# Shaping a minibinder for an Asgard FMN reductase-like protein

How does a small protein grip a surface that mixes oily side chains with charged ones? Covering the oily groups is generally favorable, but covering a charge strips away water that needs replacing. The NADPH-dependent FMN reductase-like domain-containing protein from the Asgard group poses this problem.

Target sequence: MKEVYILSAIILNGSLKGHDQMLFIQETLEEELKNIEISFESIILHQQNIKHCLGCFRCWDTTPGICSMVKDDDAEGIKEKIIKSELVIFLTPLTFGGYSSELKKIIERMLGLLQPGFTRKSGESHHLKRYERYPSLLAVATTENLDEEEIQIFNTLIDRHSRNFYPPKYKAEVFLKKEEEGKVRDRLRELVIDMELKK

Starting binder: MHDVRLDEEFILGLLRIGRRFLERGEAKDSDFLLMLEYMHDYFVDEGKDPRKVEEIAEKLRKGEITGLQAVEMSFELFQ

The two are predicted to dock like this:
Amino acid sequence: MKEVYILSAIILNGSLKGHDQMLFIQETLEEELKNIEISFESIILHQQNIKHCLGCFRCWDTTPGICSMVKDDDAEGIKEKIIKSELVIFLTPLTFGGYSSELKKIIERMLGLLQPGFTRKSGESHHLKRYERYPSLLAVATTENLDEEEIQIFNTLIDRHSRNFYPPKYKAEVFLKKEEEGKVRDRLRELVIDMELKK
Amino acid sequence: MHDVRLDEEFILGLLRIGRRFLERGEAKDSDFLLMLEYMHDYFVDEGKDPRKVEEIAEKLRKGEITGLQAVEMSFELFQ
């Protein structure tokens, strides 16, 4: 039985200002989610007022889960939507295998969704949970040219992120920007179905 | 704050990719600023002085150095 979520999915579009790199992918995901009757919200991050994390750690202990040092920005509302969603979707053009600067900003702010401290599991350290459950993760990136090392860097980032954020399921996928649109749509449909979202 | 703990091998990987893309003309000098953000995160996490990374980023942002020069200066911080 589905837990009570405010959203079933939230799409975080990390395209840079003046670049429409992820628009087709976002629109395709929205269509596929509509087709399977999943509620969602899409956020184009460069259109939001998101300030960089100050690195103060107050959201871990002093104001648990809430940033008290960065005021008058949109990040706290976005964090709330993320934790109340069944699925979070990262959309990003690759930058040397990493997240775009817009996506990186919100991801760094997400650390307040964890507790300070670590636990070891399978020989690795990762942060303690603050909540009973966290959204599953689908990370979708685009690149201009295939580069195996770049793709490996991205996969490493998503795997390590997933070890900290406890997604029930996670998947990373990289598309060539010029990939044929029908093939991209078919693959995105498959990825969404594989997340096993509950209506 | 950083969503993952980065290590030296990861940062050196980013530097190699950045050098390759810049040499081939497949990236702009300004694209390297994001790699410097990861490097800054790494220095902070390891208790190293991040000001050397900040200096490289400022020079690159102002156009005082090229992306390839920034790459080489970045590699020097690991020697």
């Amino acid at each position: 039985m589905k837990e009570v979520y405010i959203l079933s999915a939230i799409i975080l579009n990390g395209s840079l200002k003046g670049h429409d790199q992820m628009l087709f992918i976002q629109e395709t995901l929205e269509e596929e989610l509509k087709n399977i009757e999943i509620s969602f919200e899409s956020i184009i991050l460069h259109q939001q007022n998101i300030k960089h994390c100050l690195g103060c750690f107050r959201c871990w202990d002093t104001t648990p889960g809430i940033c008290s040092m960065v005021k008058d920005d949109d990040a706290e509302g976005i964090k709330e939507k993320i934790i109340k969603s069944e699925l979070v979707i990262f959309l990003t053009p690759l930058t040397f295998g990493g997240y775009s600067s817009e996506l990186k900003k919100i991801i760094e702010r997400m650390l307040g969704l964890l507790q300070p401290g670590f636990t070891r599991k399978s020989g690795e350290s990762h942060h303690l949970k603050r909540y009973e459950r966290y959204p599953s993760l689908l990370a979708v990136a685009t690149t201009e040219n295939l580069d195996e090392e770049e793709i490996q860097i991205f996969n490493t980032l998503i795997d390590r992120h997933s070890r900290n954020f406890y997604p029930p399921k996670y998947k990373a996928e990289v598309f060539l920007k010029k990939e044929e649109e029908g093939k991209v749509r078919d693959r995105l449909r498959e990825l969404v179905i594989d997340m096993e979202l509950k209506k | 704050m950083h969503d993952v703990r980065l290590d030296e091998e990861f940062i050196l990987g980013l530097l190699r990719i950045g050098r390759r893309f810049l040499e081939r003309g497949e990236a702009k000098d300004s694209d390297f600023l994001l790699m410097l953000e990861y490097m800054h995160d790494y220095f902070v996490d390891e208790g190293k002085d991040p000001r050397k990374v900040e200096e490289i980023a400022e020079k690159l942002r102002k156009g005082e150095i090229t992306g390839l020069q920034a790459v080489e200066m970045s590699f020097e911080l690991f020697q």

All structures and binding effects here are predicted, not measured. Each step makes substitutions in the baseline, the best binder so far.

## The acidic patch and the N-terminal loop

What does reversing a charge in helix 1 with R20E do? It is predicted to diminish binding sharply. The binder's Arg20 forms salt bridges with target Asp147 and Glu149. The variant has no reliable placement, but glutamate would presumably repel both acids.

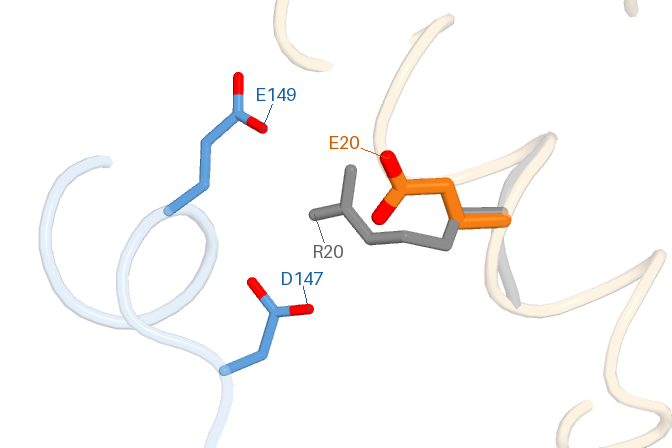
R20E overlaid on the earlier pose, with the old side chain gray, the new one orange and target Asp147 and Glu149 blue. These views use one predicted model apiece and draw its polar contacts as dashes; the text follows the consensus of the predictions, so the two can differ.

How do V4A in the N-terminal loop and G18E in helix 1 fare together? They score far below the baseline. Binder Val4 rests against target Arg160 and His161, while Gly18 grazes target Phe96. Lost nonpolar surface or a crowded glutamate could be responsible, but no dependable pose emerges.

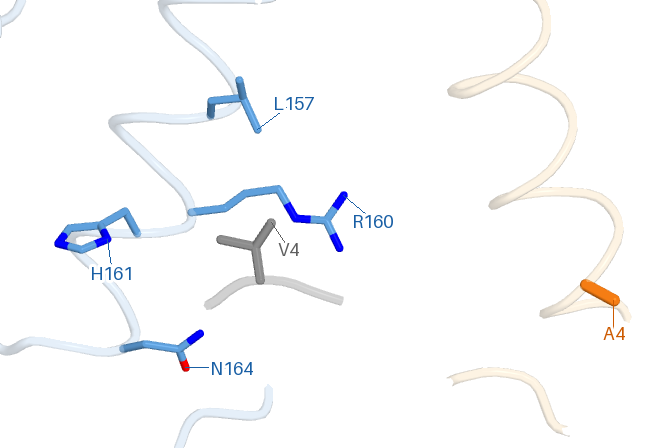
V4A overlaid on the earlier pose, near target Arg160 and His161.

## Along helix 2

What happens when D41S removes a charge from helix 2? Predicted binding is essentially unchanged, and Asp41 stays. The aspartate pairs with target Lys104 but lies near the like-charged Glu108. Serine hydrogen-bonds to both, perhaps giving up attraction and repulsion in equal measure.

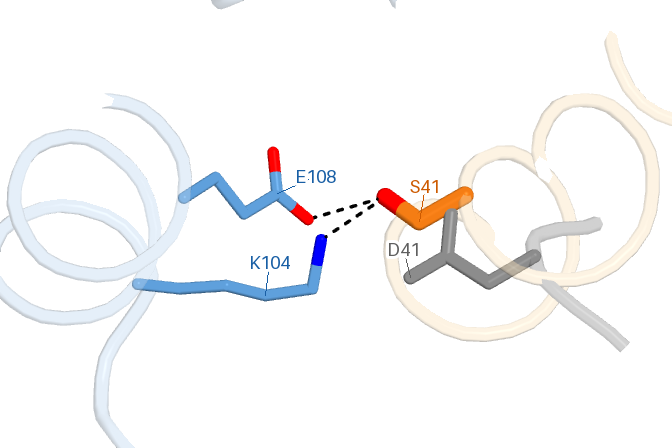
D41S beside target Lys104 and Glu108.

And when F32Q replaces a ring on that helix with an amide? The variant is predicted to bind more tightly and becomes the baseline. Binder Phe32 lies against target Phe96, which glutamine only brushes. The contacts do not explain this gain.

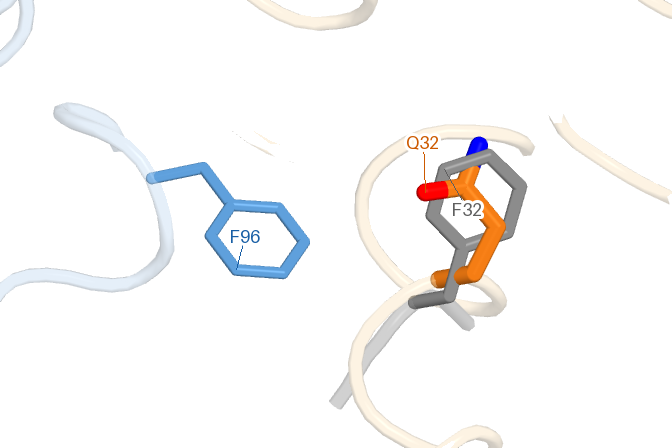
F32Q beside target Phe96.

What about G13H in helix 1 with Y38I in helix 2? The pair is expected to reduce affinity greatly. Binder Gly13 skims target Glu149 and Ile153, so histidine might crowd them. Isoleucine cannot reproduce the hydrogen bond from binder Tyr38 to the backbone of target Tyr99. Without a trustworthy pose, either remains suspect.

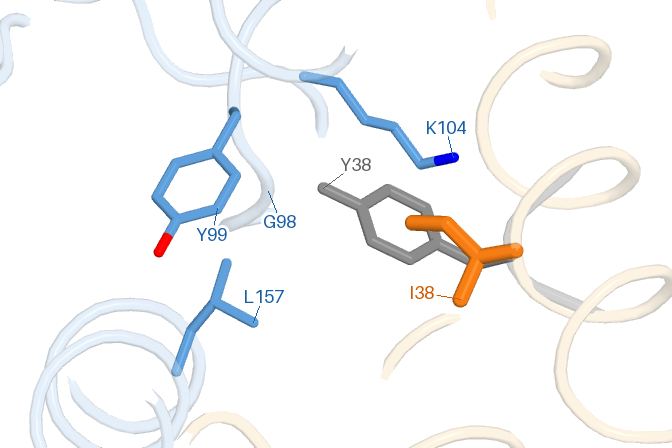
Y38I overlaid on the earlier pose, near target Gly98, Tyr99 and Lys104.

## Helix 1 and the binder's loops

Can histidine stand in for arginine through R20H? Predicted binding is greatly reduced, and the binder's placement is uncertain. Shorter and mostly neutral, histidine probably cannot maintain the salt bridges to target Asp147 and Glu149.

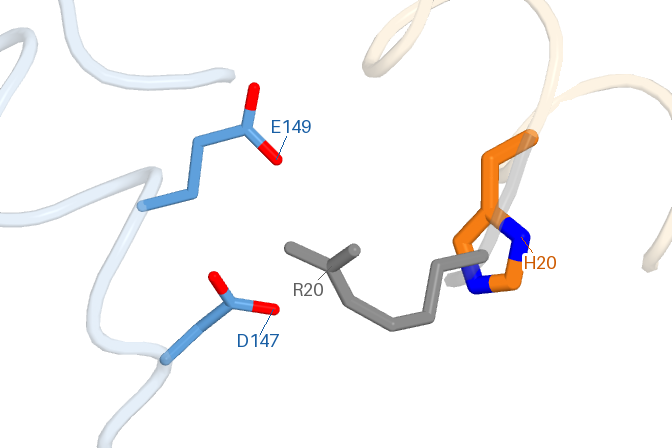
R20H near target Asp147 and Glu149.

What follows from D3L in the N-terminal loop plus I17V in helix 1? They score far above the baseline, and both carry forward. Binder Leu3 gives up aspartate's hydrogen bond to target His161, but adds Met110 and Leu114 to its contacts with Ile107, Leu111 and Phe165. Binder Val17 still meets target Phe96, Glu149 and Glu150, though no longer Ile153. Replacing a charge in an oily patch plausibly helps, but neither substitution is tested alone.

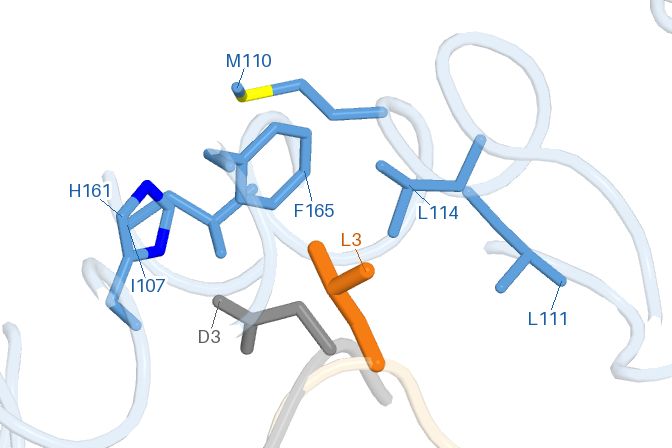
D3L among target Ile107, Met110, Leu111, Leu114 and Phe165.

How does V17L fare alongside D31Y in helix 2? This variant is predicted to bind much more weakly, with no convincing pose. Both original residues touch target Phe96, so either larger replacement could overcrowd that ring.

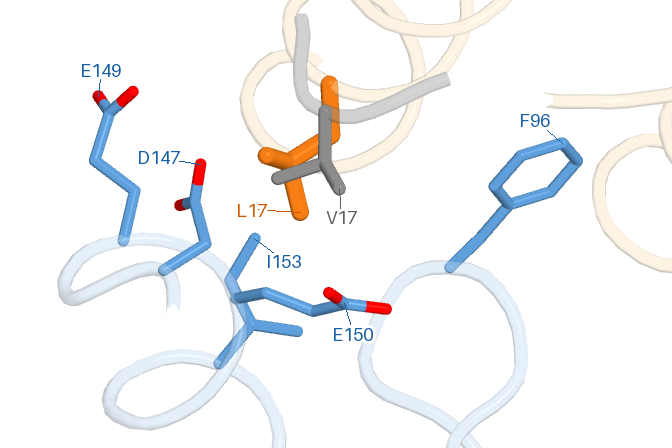
V17L overlaid on the earlier pose, near target Phe96, Glu149 and Glu150.

What if F10H in helix 1 accompanies A27I in the loop between helices? The result scores far below the baseline. Binder His10 still meets target Ile153 and Leu157, and Ile27 still meets target Phe96, but binder Phe21 loses that ring. Histidine may be too polar here, or isoleucine may displace its neighbors.

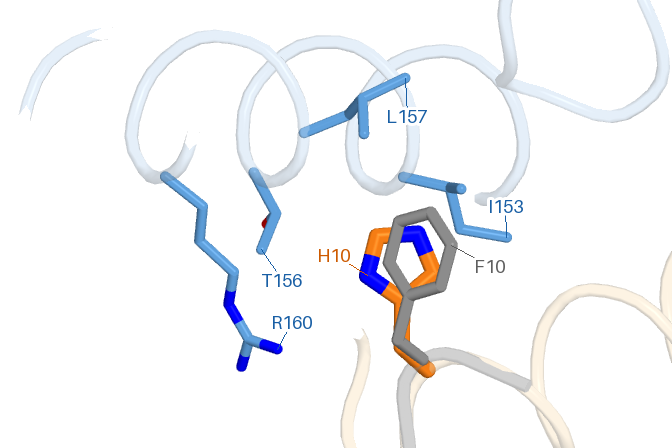
F10H beside target Ile153, Thr156 and Leu157.

Would a neutral amide serve in helix 1, as in R20N? It is expected to reduce affinity severely. Asparagine scarcely reaches target Glu149, and both salt bridges vanish. Together with glutamate and histidine, it suggests that this position needs length and positive charge.

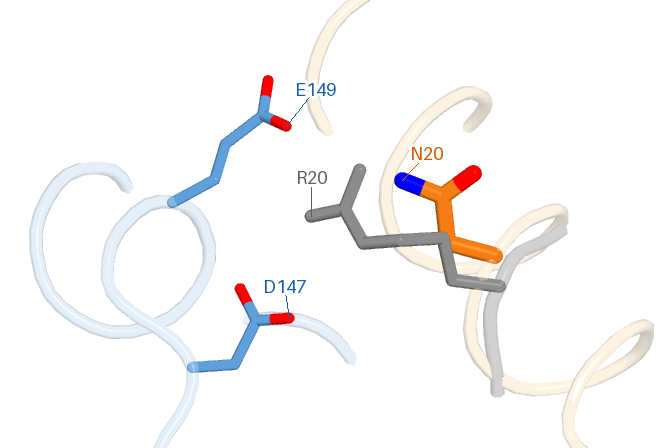
R20N near target Asp147 and Glu149.

## Around target Lys104 and Phe96

Does lengthening the acid with D41E matter? Predicted binding holds about level, so the baseline stands. Glutamate keeps both the salt bridge to target Lys104 and the unfavorable proximity to Glu108, apparently preserving the same balance.

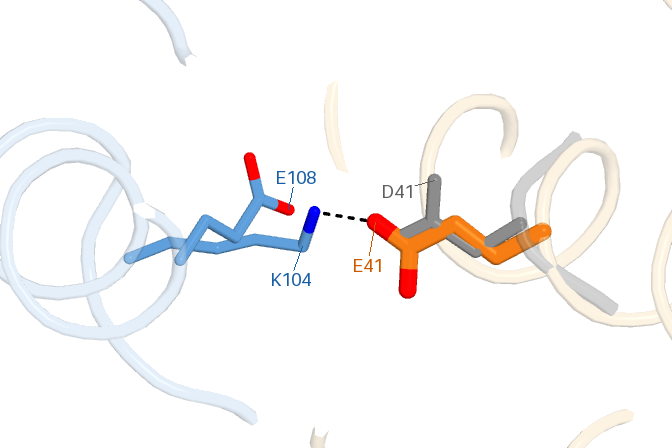
D41E beside target Lys104 and Glu108.

What does L14M do in helix 1? It is predicted to boost binding and joins the baseline. Like leucine, methionine touches target Phe96 and Ile153. Its flexible, unbranched chain may let helix 2 settle closer, since binder Asp31 and Met35 gain contacts with target Thr95 and Phe96, respectively. Binder Leu3, however, loses target Leu114.

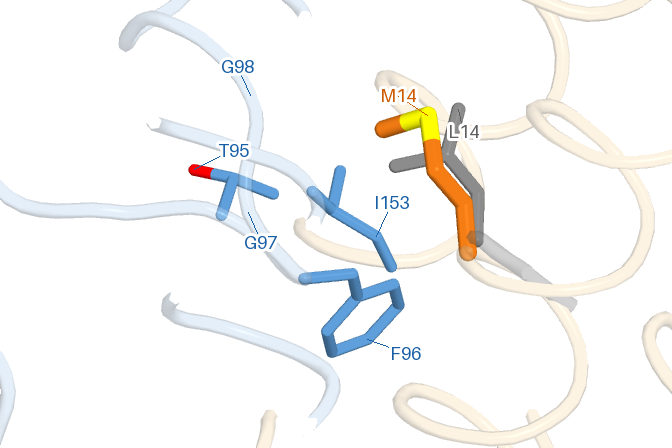
L14M near target Thr95, Phe96 and Ile153.

How does the same helix respond to F10W with M14D? Predicted binding is greatly reduced. Binder Trp10 keeps phenylalanine's partners and adds a hydrogen bond to the backbone of target Ile153. Binder Asp14 loses Ile153 and puts a charge against target Phe96. Burying that charge is a likely cost, though tryptophan's bulk may contribute.

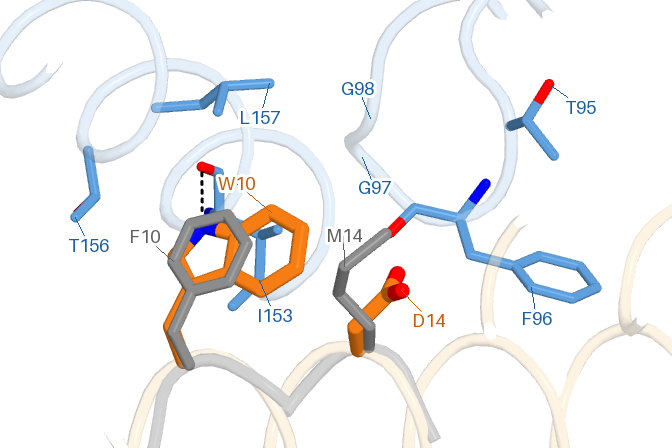
F10W and M14D near target Phe96, Ile153 and Leu157.

## The N-terminal loop and the helix faces

Is one base as good as another in the loop substitution R5K? The two score about alike, and Arg5 remains. Its backbone hydrogen bond to target Arg160 disappears with lysine, while binder Glu37 gains a possibly compensating salt bridge to target Lys104.

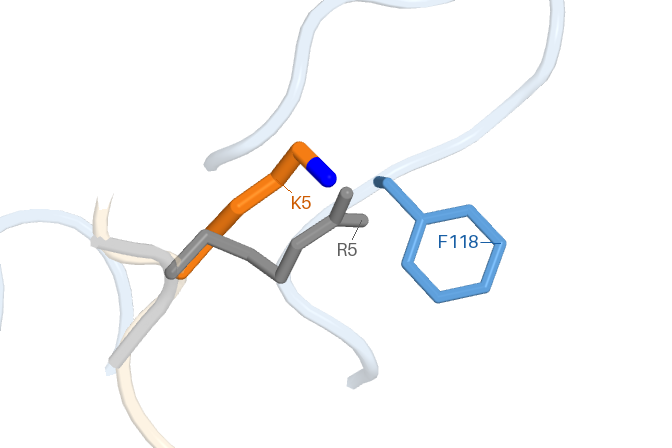
R5K with target Phe118.

What comes of adding a charge to helix 1 with V17R? The variant is predicted to bind far more weakly. Arginine forms salt bridges with target Asp147 and Glu150 but abandons valine's contacts with Phe96 and Glu149. The new charge pairs apparently cannot repay the loss of a compact nonpolar fit.

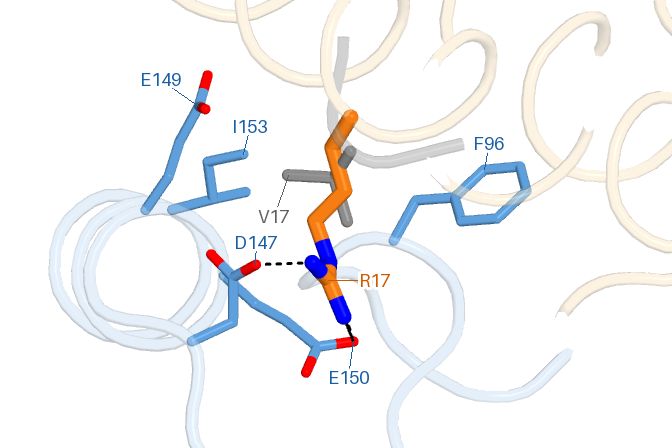
V17R near target Phe96, Asp147 and Glu150.

What does Y38I do alone? It scores below the baseline. Tyrosine lies against target Gly98 and Lys104 and hydrogen-bonds to the Tyr99 backbone, whereas isoleucine meets Thr95 instead. The binder's N-terminal loop also loses contacts. The ring's reach and its hydroxyl may both matter.

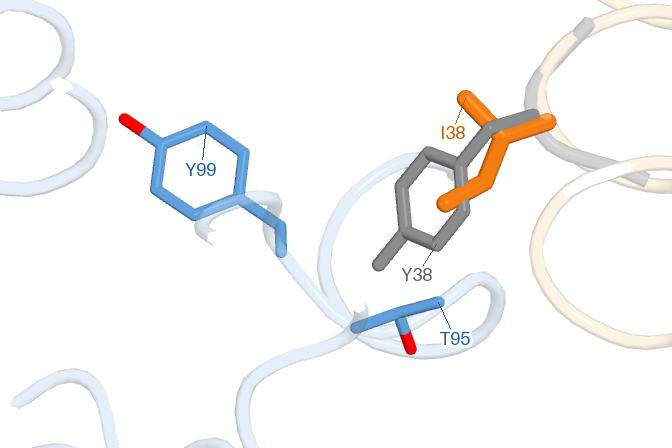
Y38I near target Thr95 and Tyr99, with the old binder overlaid on the new pose.

Does L34M make a difference in helix 2? Predicted binding is about the same, so Leu34 stays. Methionine retains target Thr95 and Ser101 while exchanging Ser100 for Leu16, seemingly an even trade between similarly sized nonpolar chains.

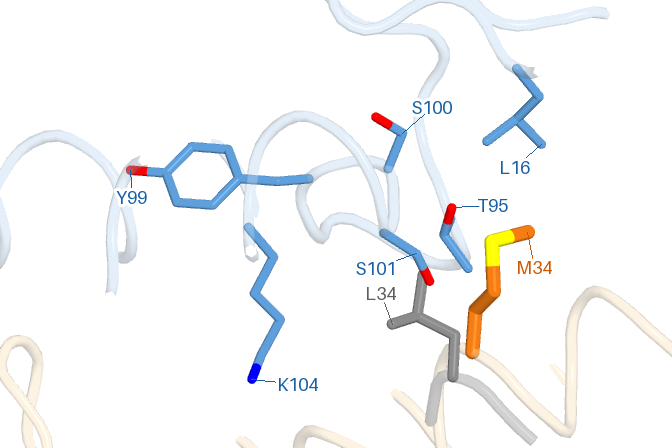
L34M near target Leu16, Thr95, Ser100 and Ser101.

How does the N-terminal loop take to a ring with L3Y? Expected affinity hardly moves, and Leu3 is retained. Tyrosine keeps target Ile107, Glu108 and the backbone hydrogen bond to Asn164, but loses Met110, Leu111 and Phe165. The contacts leave this tolerance unexplained.

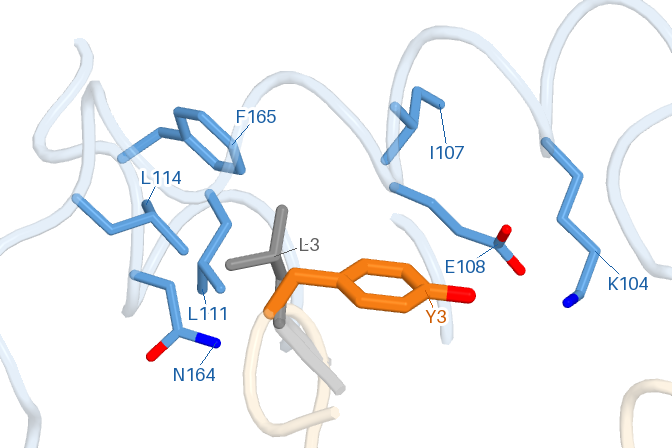
L3Y near target Ile107, Glu108 and Asn164.

## The whole interface

The best design carries D3L, L14M, I17V and F32Q, and is predicted to bind far more tightly than the start, with a confidently modelled interface.

Final binder: MHLVRLDEEFILGMLRVGRRFLERGEAKDSDQLLMLEYMHDYFVDEGKDPRKVEEIAEKLRKGEITGLQAVEMSFELFQ

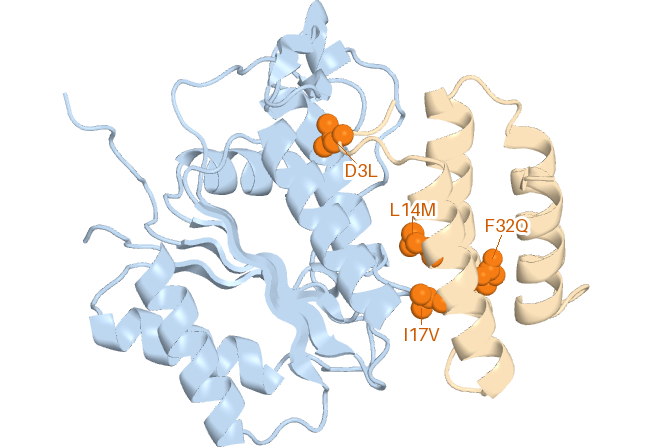
The final complex, with the target pale blue, the binder pale orange and substituted side chains as orange spheres.

What, then, does this target want? The predictions favor a close-fitting nonpolar surface around target Phe96, Ile153 and Leu157, supplied by binder Phe10, flexible Met14, compact Val17 and Phe21. They favor arginine at binder position 20 for target Asp147 and Glu149, and tyrosine at 38 for the target's Tyr99 backbone. At binder position 3, leucine or tyrosine suits the patch around target Ile107. Glutamine is preferred to phenylalanine at 32, while positions 5, 34 and 41 tolerate the substitutions tried.

The predictions argue against replacing Arg20, shortening Tyr38 to isoleucine or putting arginine at 17. Paired substitutions also warn, less conclusively, against an acid at 14 or bulky replacements for Gly13 and Gly18.